A nanobody against a hemerythrin-like protein

The starting design is a nanobody that rests against the helices of its target, a hemerythrin-like domain-containing protein from Holophagaceae, mainly through its CDR2 loop. The structures and binding effects described here are all computed, and none is measured.

The target sequence is MVEVEAALPLKGTTMNLDRYQEHHAEIHGLLEDLNRRLQPGAFDALGARQLMVTLGARLNIHLAFEDRALYPTLLGSPDAAVREKTTAYMNEVGGLKEALTAHLKRWLSTTEVLAAPEPFRVQTLDFLRALERRLRAEDQDFYPFIATRA

The starting nanobody is QVQLQESGGGLVQAGGSLRLSCAASGRTSSNYVMGWFRQAPGKEREFVATVRLKLGLIVYADFVKGRFTLSRDNAKNMVYLQMNSLKPEDTAVYYCGAKRGGGLSRDFSPDVYWGQGTQVTVSS

Predicted structure:
Amino acid sequence: MVEVEAALPLKGTTMNLDRYQEHHAEIHGLLEDLNRRLQPGAFDALGARQLMVTLGARLNIHLAFEDRALYPTLLGSPDAAVREKTTAYMNEVGGLKEALTAHLKRWLSTTEVLAAPEPFRVQTLDFLRALERRLRAEDQDFYPFIATRA
Amino acid sequence: QVQLQESGGGLVQAGGSLRLSCAASGRTSSNYVMGWFRQAPGKEREFVATVRLKLGLIVYADFVKGRFTLSRDNAKNMVYLQMNSLKPEDTAVYYCGAKRGGGLSRDFSPDVYWGQGTQVTVSS
């Protein structure tokens, strides 16, 4: 049974980030599979392209939920430290949706991928590394900070 | 208070390659977005490719079509643009730009740091 993510916790209680952490676990699984398919000796261009489409769909939903629920809640916090940390974090890691959209637009077609497999491999690896750095920053710094203060 | 110095421009035959480099000095930070814009005679400066230095998050303009690759070396404060399969339409002055915060392809308005530019000329 799919658990419904109703809303962030009530004001003045510990914020529940379980849903966001579950999204991160799923995205990490896709990252691992993609990295294997993008290795030079085992390069699977069409399989990687399909996984990128799947990753893009999951990431778009995750980012939309952050933009529509998480960030507005944190920017409205009565705690100035939470507001300042959230603003600084957004400035440090912004542009992921823009980069995802551009990447998928460039490589949406299997014809485009097959015509330029090495540029596809390199650009996809660059995107995955940037995404992993963002997820690490959230898991190790941003989420722990807001979970204890919000 | 950031100074940018471009290098690597020149004259090349169509189909050829060039590698542009941009060295940043002064009050540099991993919070910066850095990258390349170009301006052909009689045209407005246009976005080519930028990277958010902290994440390594890159965006390319549509016309690049996989021909250019942007990379960075944060330890050396360097950003590079490898340009392959060059076309006469790529002829322009290429500018390195840097700014703090904002989007990857937007907000490169007059309040950002610019280098002097390096000429790239692609002959047919």
């Amino acid at each position: 049974m799919v658990e419904v993510e109703a809303a962030l916790p009530l004001k003045g209680t510990t914020m529940n980030l379980d849903r966001y952490q579950e999204h991160h676990a799923e995205i990490h699984g896709l990252l691992e599979d993609l990295n294997r398919r993008l290795q030079p000796g085992a390069f699977d261009a069409l399989g990687a392209r399909q996984l990128m489409v799947t990753l893009g769909a999951r990431l778009n939903i995750h980012l939309a939920f952050e933009d529509r629920a998480l960030y507005p809640t944190l920017l409205g916090s009565p705690d100035a430290a939470v507001r300042e940390k959230t603003t600084a974090y957004m400035n440090e890691v912004g542009g992921l949706k823009e980069a995802l959209t551009a990447h998928l637009k460039r490589w949406l077609s299997t014809t485009e991928v097959l015509a330029a497999p090495e540029p596809f491999r390199v650009q996809t690896l660059d995107f995955l590394r940037a995404l992993e750095r963002r997820l690490r920053a959230e898991d190790q710094d941003f989420y722990p900070f807001i979970a204890t203060r919000a | 208070q950031v100074q940018l110095q471009e290098s690597g421009g020149g004259l090349v035959q169509a189909g050829g390659s060039l590698r542009l480099s941009c060295a940043a000095s002064g009050r540099t930070s991993s919070n910066y977005v850095m990258g390349w814009f170009r301006q052909a005679p009689g045209k407005e400066r246009e976005f080519v490719a930028t990277v958010r230095l902290k994440l390594g998050l890159i965006v390319y303009a549509d016309f690049v079509k996989g021909r250019f690759t942007l990379s960075r070396d944060n330890a050396k404060n360097m950003v590079y643009l490898q340009m392959n399969s060059l076309k006469p339409e790529d002829t322009a002055v290429y500018y390195c730009g840097a700014k703090r915060g904002g989007g990857l392809s937007r907000d490169f308005s007059p309040d950002v740091y610019w280098g002097q530019g390096t000429q790239v000329t692609v002959s047919s």

Numbering runs sequentially along each chain, without an antibody scheme. In CDR2, Leu55 and Leu57 lie on a largely nonpolar target patch that includes Val93, Leu96, Ala99, Phe127 and Ala130. Beside them, Lys54 forms a salt bridge with target Glu92, and Arg52 hydrogen-bonds to the target's backbone. CDR3 reaches target Glu98, while framework residues meet target Lys105, Arg106 and Gln123. Each round changes the nanobody and compares the result with the template, the best design up to that point.

We begin with Ile58→Lys in CDR2, where the isoleucine rests against target Asp126. The change is predicted to destabilize the complex. The lysine forms a salt bridge with Asp126, but the binder's Arg52, Leu55 and Tyr60 lose touch with target Val93, Ala130 and Gln123, respectively. The new charge pair probably does not repay that lost packing.

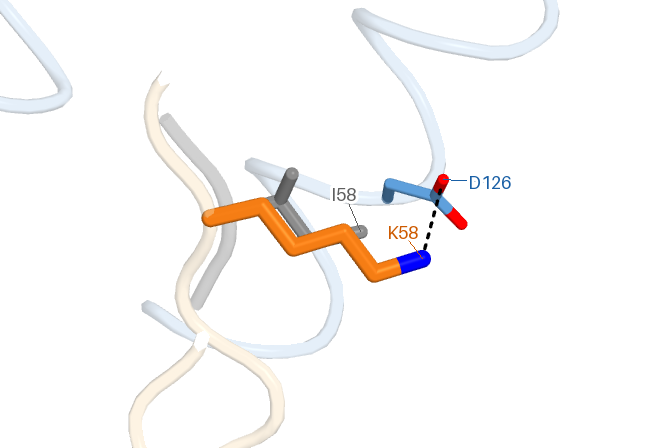
Ile58→Lys beside target Asp126, with the old side chain in gray, the new one in orange and target residues in blue. Dashes in these pictures mark polar contacts in a single prediction; the discussion ignores those that don't recur across predictions.

Next comes Gly56→Asp. This glycine sits between the two CDR2 leucines and only grazes target Asp126, Ala130 and Arg133. The modelled interaction gets much weaker. Aspartate pairs with Arg133 and some contacts appear around target Glu98, but the binder's Arg52 loses its hydrogen bonds to the backbone of target Asn91 and Gly94. A side chain here may disturb how the loop sits.

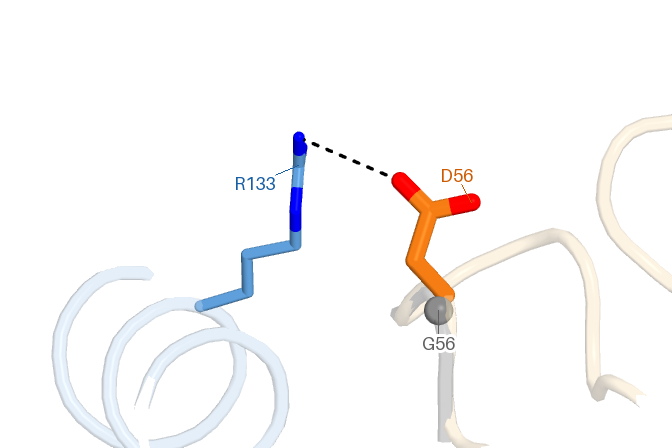
Gly56→Asp with target Arg133.

Gly56→Lys + Gly103→Lys replaces the same glycine along with one in CDR3 that brushes target Glu98. The pair is predicted to destabilize the complex severely, and no reliable binding arrangement emerges. A lysine at 56 might be crowded, or repelled by target Arg133, but the two changes cannot be judged separately.

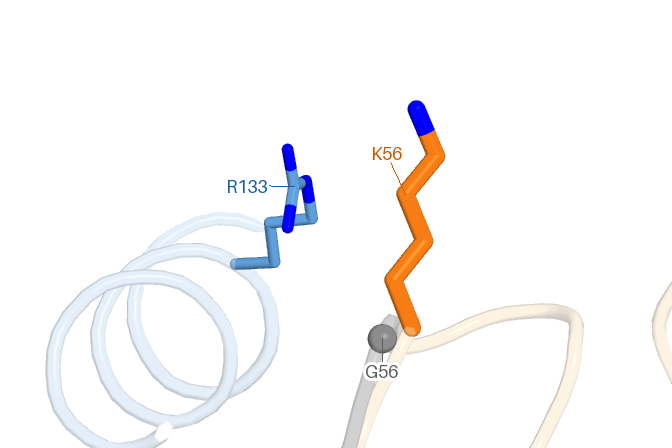
The Gly56→Lys change with target Arg133.

In Arg52→Val + Ile58→Phe, the arginine being replaced bonds to the backbone of target Asn91 and Gly94 and leans on Val93, while the isoleucine touches target Asp126. Here the modelled interaction becomes far weaker, with no trustworthy placement of the nanobody. Valine cannot make arginine's side-chain hydrogen bonds, and phenylalanine adds bulk beside an acid. Either could be responsible.

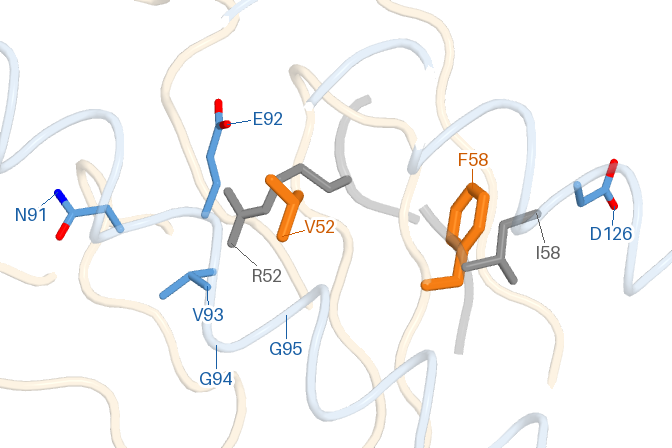
Arg52→Val + Ile58→Phe with the target stretch from Asn91 to Gly95, and Asp126.

Leu104→Lys takes us to CDR3, where the leucine covers target Gly95 and its backbone bonds to target Glu98. This is predicted to stabilize the complex, and it becomes the template. The lysine itself hardly meets Glu98. Instead, the binder's Arg52 trades its contacts with target Asn91, Val93 and Gly94 for packing against Gly95 and a salt bridge with Glu98, and Leu55 gains contact with target Glu92. The benefit seems indirect, perhaps because removing the leucine leaves room for Arg52.

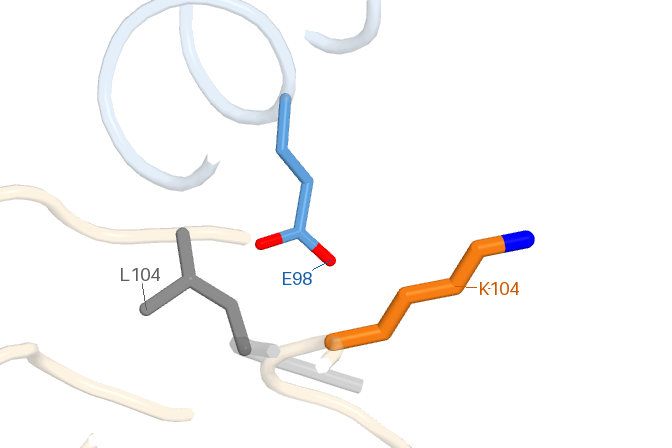
Leu104→Lys near target Glu98, with the old binder laid onto the new pose.

Its neighbour is the subject of Ser105→Asp. The serine hydrogen-bonds to target Glu98 through both backbone and side chain. With aspartate, the modelled interaction gets weaker. The backbone bond survives, but a negative charge now sits next to Glu98. Although the binder's Arg106 picks up a salt bridge to that glutamate, Arg52 loses its own. Repulsion between the acids is a likely cause.

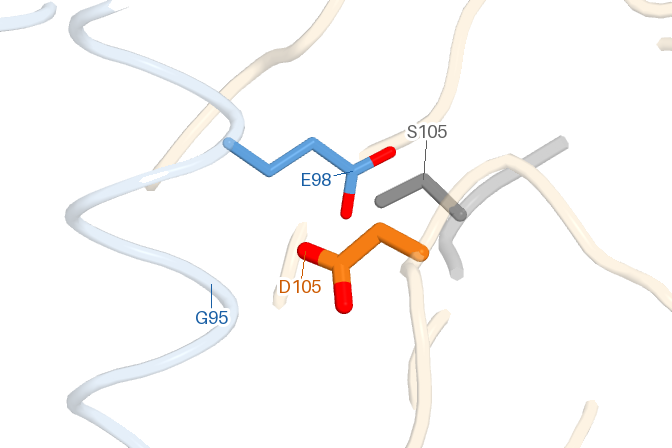
Ser105→Asp with target Gly95 and Glu98.

Back in CDR2, Leu57→Ile alters a side chain nestled among target Leu96, Ala99, Phe127 and Ala130. The change is predicted to destabilize the complex greatly. Isoleucine reaches only target Gly95 and Leu96, and the binder's Arg52 loses its salt bridge with Glu98. The isomers are equally large, but isoleucine branches closer to the backbone and apparently cannot fill the same hollow.

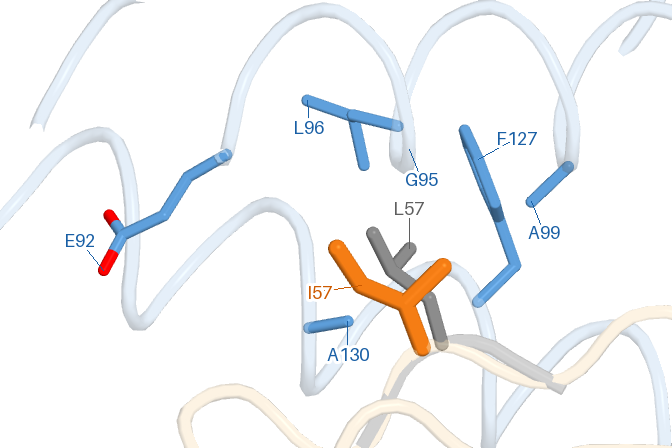
Leu57→Ile among target Glu92, Gly95, Leu96, Ala99, Phe127 and Ala130.

Arg52→Lys + Leu57→Ile combines that change with replacement of the arginine, which in this template lies on target Gly95 and pairs with Glu98. Again the modelled interaction is far weaker, now without a dependable binding geometry. Since Ile57 alone already carries a large predicted cost, we learn little about lysine at 52.

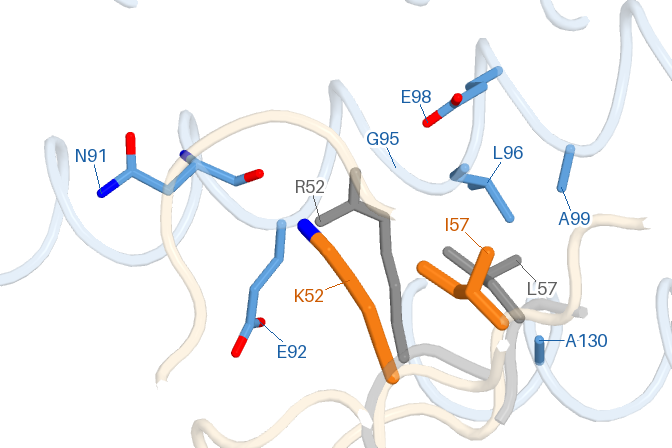
Arg52→Lys + Leu57→Ile with nearby target residues, including Gly95, Leu96, Glu98, Ala99 and Ala130.

Now consider Leu55→Val. This leucine lies against target Glu92, Ala130, Arg133 and Arg134, and its backbone bonds to Arg133. Valine is predicted to destabilize the complex substantially. The nanobody shifts, leaving the valine against target His28, and the salt bridges from Arg52 to target Glu98 and from Lys54 to target Glu92 disappear. Leucine's shape probably helps hold the whole loop in position.

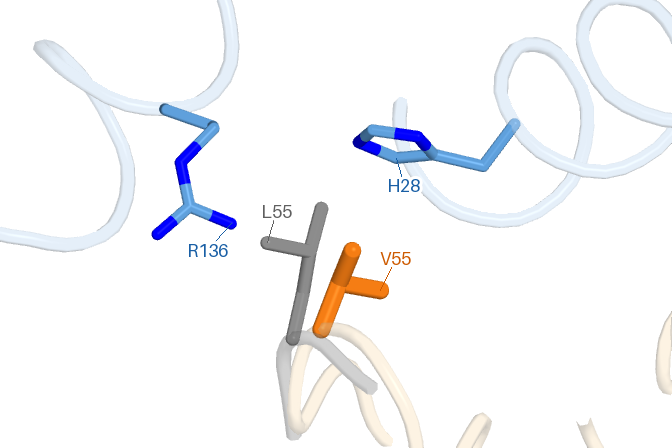
Leu55→Val with target His28 and Arg136, the old binder laid onto the new pose.

Leu55→Ile puts a side chain of leucine's own size into that same site by target Ala130 and Arg133. The modelled interaction weakens sharply, and the nanobody finds no convincing position. Valine and isoleucine both branch at the first side-chain carbon, so shape appears to matter here beyond hydrophobicity or volume.

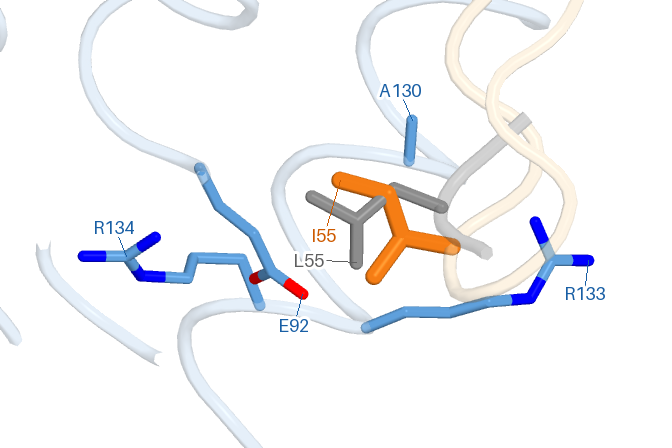
Leu55→Ile with target Glu92, Ala130, Arg133 and Arg134.

With Val59→His we turn to a CDR2 valine that sits against target Glu98 and Ala99. The change is predicted to destabilize the complex heavily. The resulting arrangement is too uncertain to read contacts from, though a rigid, polar ring may fit poorly against this stretch of helix.

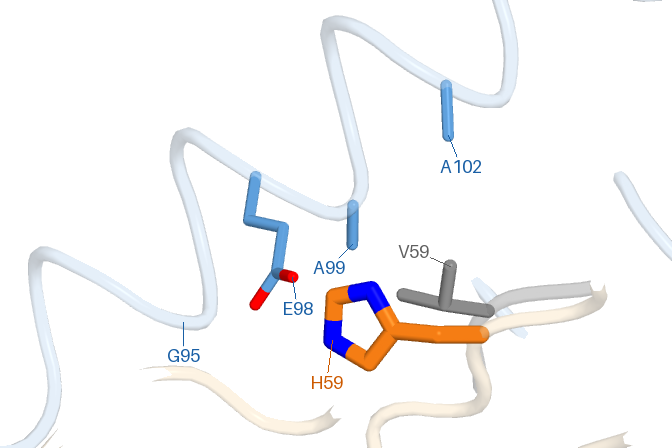
Val59→His with target Gly95, Glu98, Ala99 and Ala102.

Lys54→Tyr replaces the CDR2 lysine that both lies along target Glu92 and forms a salt bridge with it. The modelled interaction gets much weaker, and no binding mode is well supported. Tyrosine cannot supply the positive charge, and its ring may be awkward where a flexible chain used to lie.

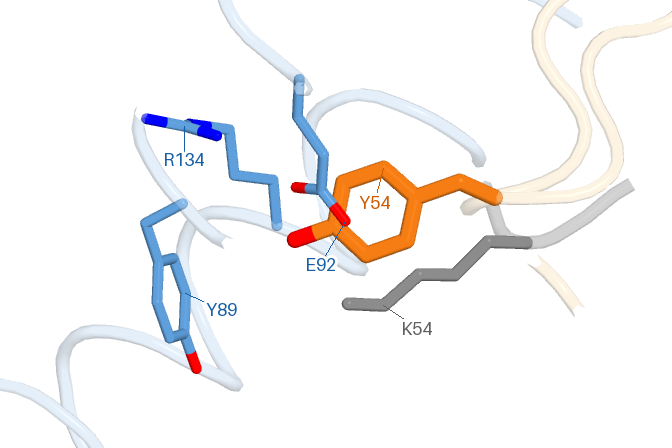
Lys54→Tyr with target Tyr89, Glu92 and Arg134, the variant laid onto the earlier design's pose.

Gly56→Asn tries a neutral side chain where the glycine skims target Asp126, Ala130 and Arg133. This is predicted to destabilize the complex by a wide margin. Asparagine touches those residues just as lightly, and the small shifts elsewhere, including a salt bridge from the binder's Arg106 to target Glu98, do not explain the loss. The loop may need a backbone conformation that glycine adopts most easily.

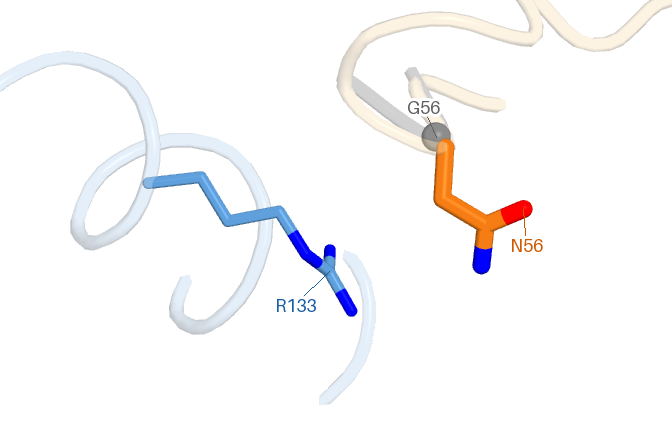
Gly56→Asn with target Arg133.

We return to Ile58→Lys, now on the template carrying Lys104, with the isoleucine still against target Asp126. This time the modelled interaction gets stronger, and the change joins the template. Lysine keeps the packing against Asp126 and adds a salt bridge, with no contacts lost elsewhere. The backgrounds differ only at 104, so the rearrangement that followed that change probably lets this pair form without cost. A substitution's value can depend on the rest of the design.

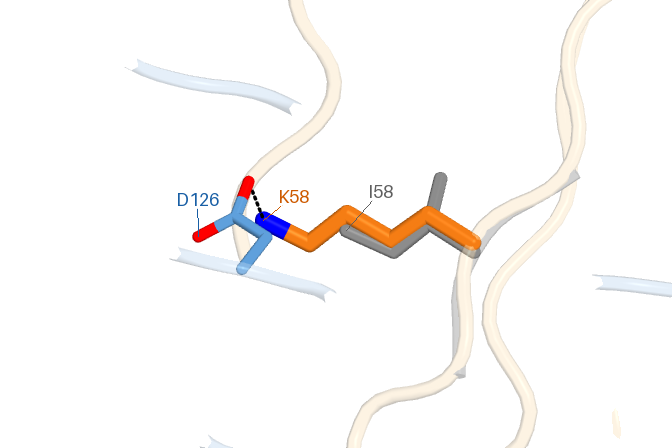
Ile58→Lys with target Asp126.

Gly56→Val offers a nonpolar side chain at the glycine, which now lightly touches target Ala130 and Arg133. It is predicted to destabilize the complex, though less drastically than the earlier replacements, which were made on other templates. Valine does gain contact with Arg133. Even so, acidic, neutral polar and nonpolar residues have all fallen short here, which suggests that the loop favors glycine itself.

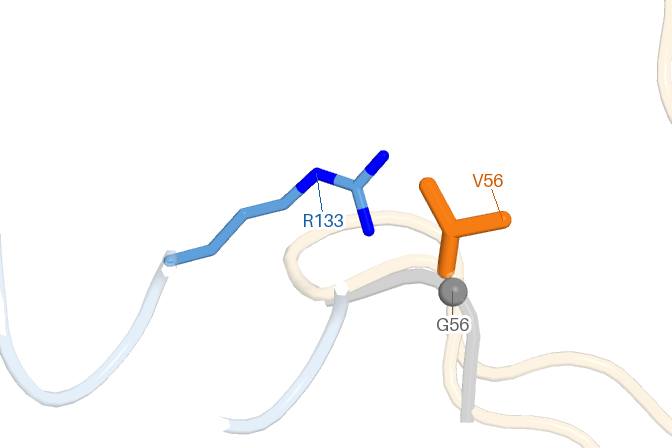
Gly56→Val with target Arg133.

Arg106→Lys concerns the binder's CDR3 arginine, which has only marginal contact with target Glu98. The modelled interaction stays about the same, and the template is unchanged. Lysine is just as loosely engaged, so exchanging one positive side chain for another probably alters little that the target encounters.

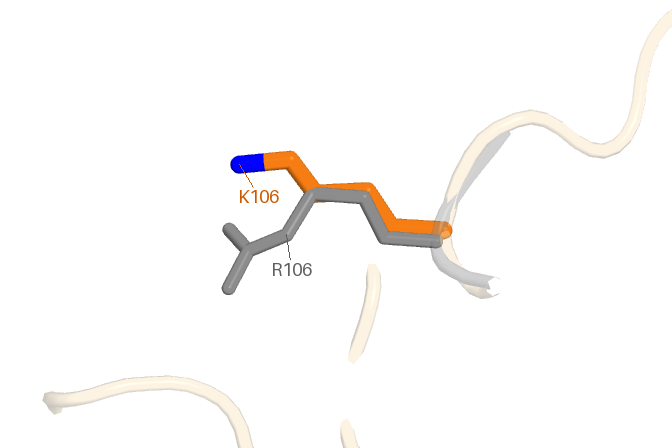
The binder's Arg106→Lys, with no target residue close enough to be drawn.

Val59→Ile + Ser109→Gly changes the valine against target Glu98 and Ala99, together with a CDR3 serine that has no lasting target contact. The pair is predicted to stabilize the complex, and both changes enter the template. Isoleucine keeps valine's contacts and extends to target Ala102, while Gly109 stays clear of the target. Fuller nonpolar packing is a plausible reason, but an effect of glycine on the loop cannot be excluded.

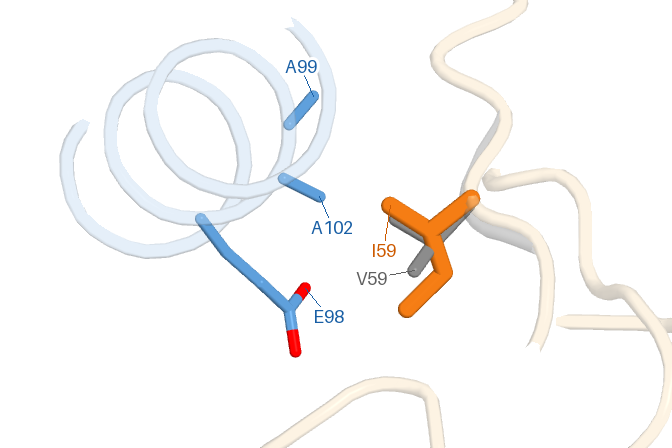
The Val59→Ile change with target Glu98, Ala99 and Ala102.

Arg106→Thr removes both charge and length from the binder's arginine on the fringe of target Glu98. The predicted stability of the complex is essentially unchanged, so the template keeps arginine. Threonine also makes only glancing contact. Together with the lysine result, this suggests that the side chain contributes little.

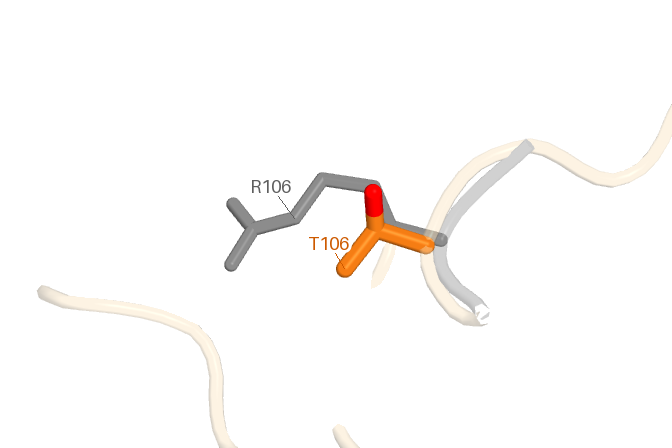
The binder's Arg106→Thr, with no target residue near enough to show.

The best design overall carries Ile58→Lys + Val59→Ile + Leu104→Lys + Ser109→Gly. Its modelled interaction is much stronger than that of the starting design, and its interface is predicted with confidence.

Its sequence is QVQLQESGGGLVQAGGSLRLSCAASGRTSSNYVMGWFRQAPGKEREFVATVRLKLGLKIYADFVKGRFTLSRDNAKNMVYLQMNSLKPEDTAVYYCGAKRGGGKSRDFGPDVYWGQGTQVTVSS

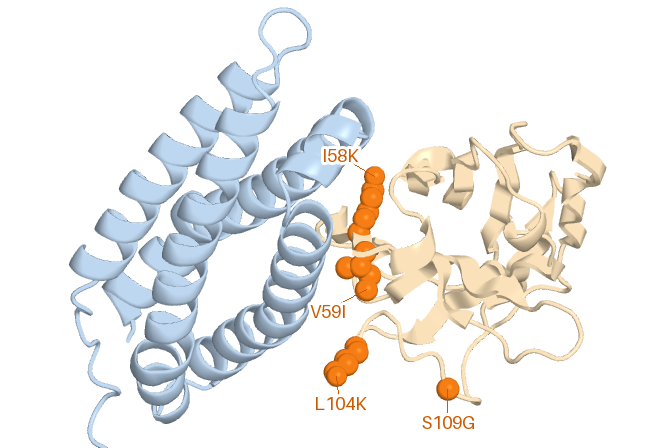
The whole final complex, with the target in pale blue, the binder in pale orange and the side chains that differ from the start as orange spheres.

So what does this target want from a binder? The predictions favor a CDR2 with a closely fitted nonpolar centre: leucine at 55 against target Ala130, Arg133 and Arg134, leucine at 57 among target Leu96, Ala99 and Phe127, and glycine between them. At 59 they favor an aliphatic side chain, with isoleucine reaching target Ala102, although it was only tried alongside Gly109.

Around that centre, they favor positive side chains facing the target's acids: Lys54 for Glu92, Arg52 for Glu98 and Lys58 for Asp126. Lys58 helps only once lysine has replaced Leu104, and Arg52 was never changed alone. In CDR3, a small neutral hydrogen-bonding residue, Ser105, suits target Glu98, while the binder's position 106 tolerates arginine, lysine or threonine.

The predictions argue against side chains that branch near the backbone at 55 or 57, replacing Gly56, tyrosine at 54, histidine at 59, and an acid at 105. They favor a new salt bridge only where the surrounding fit is preserved.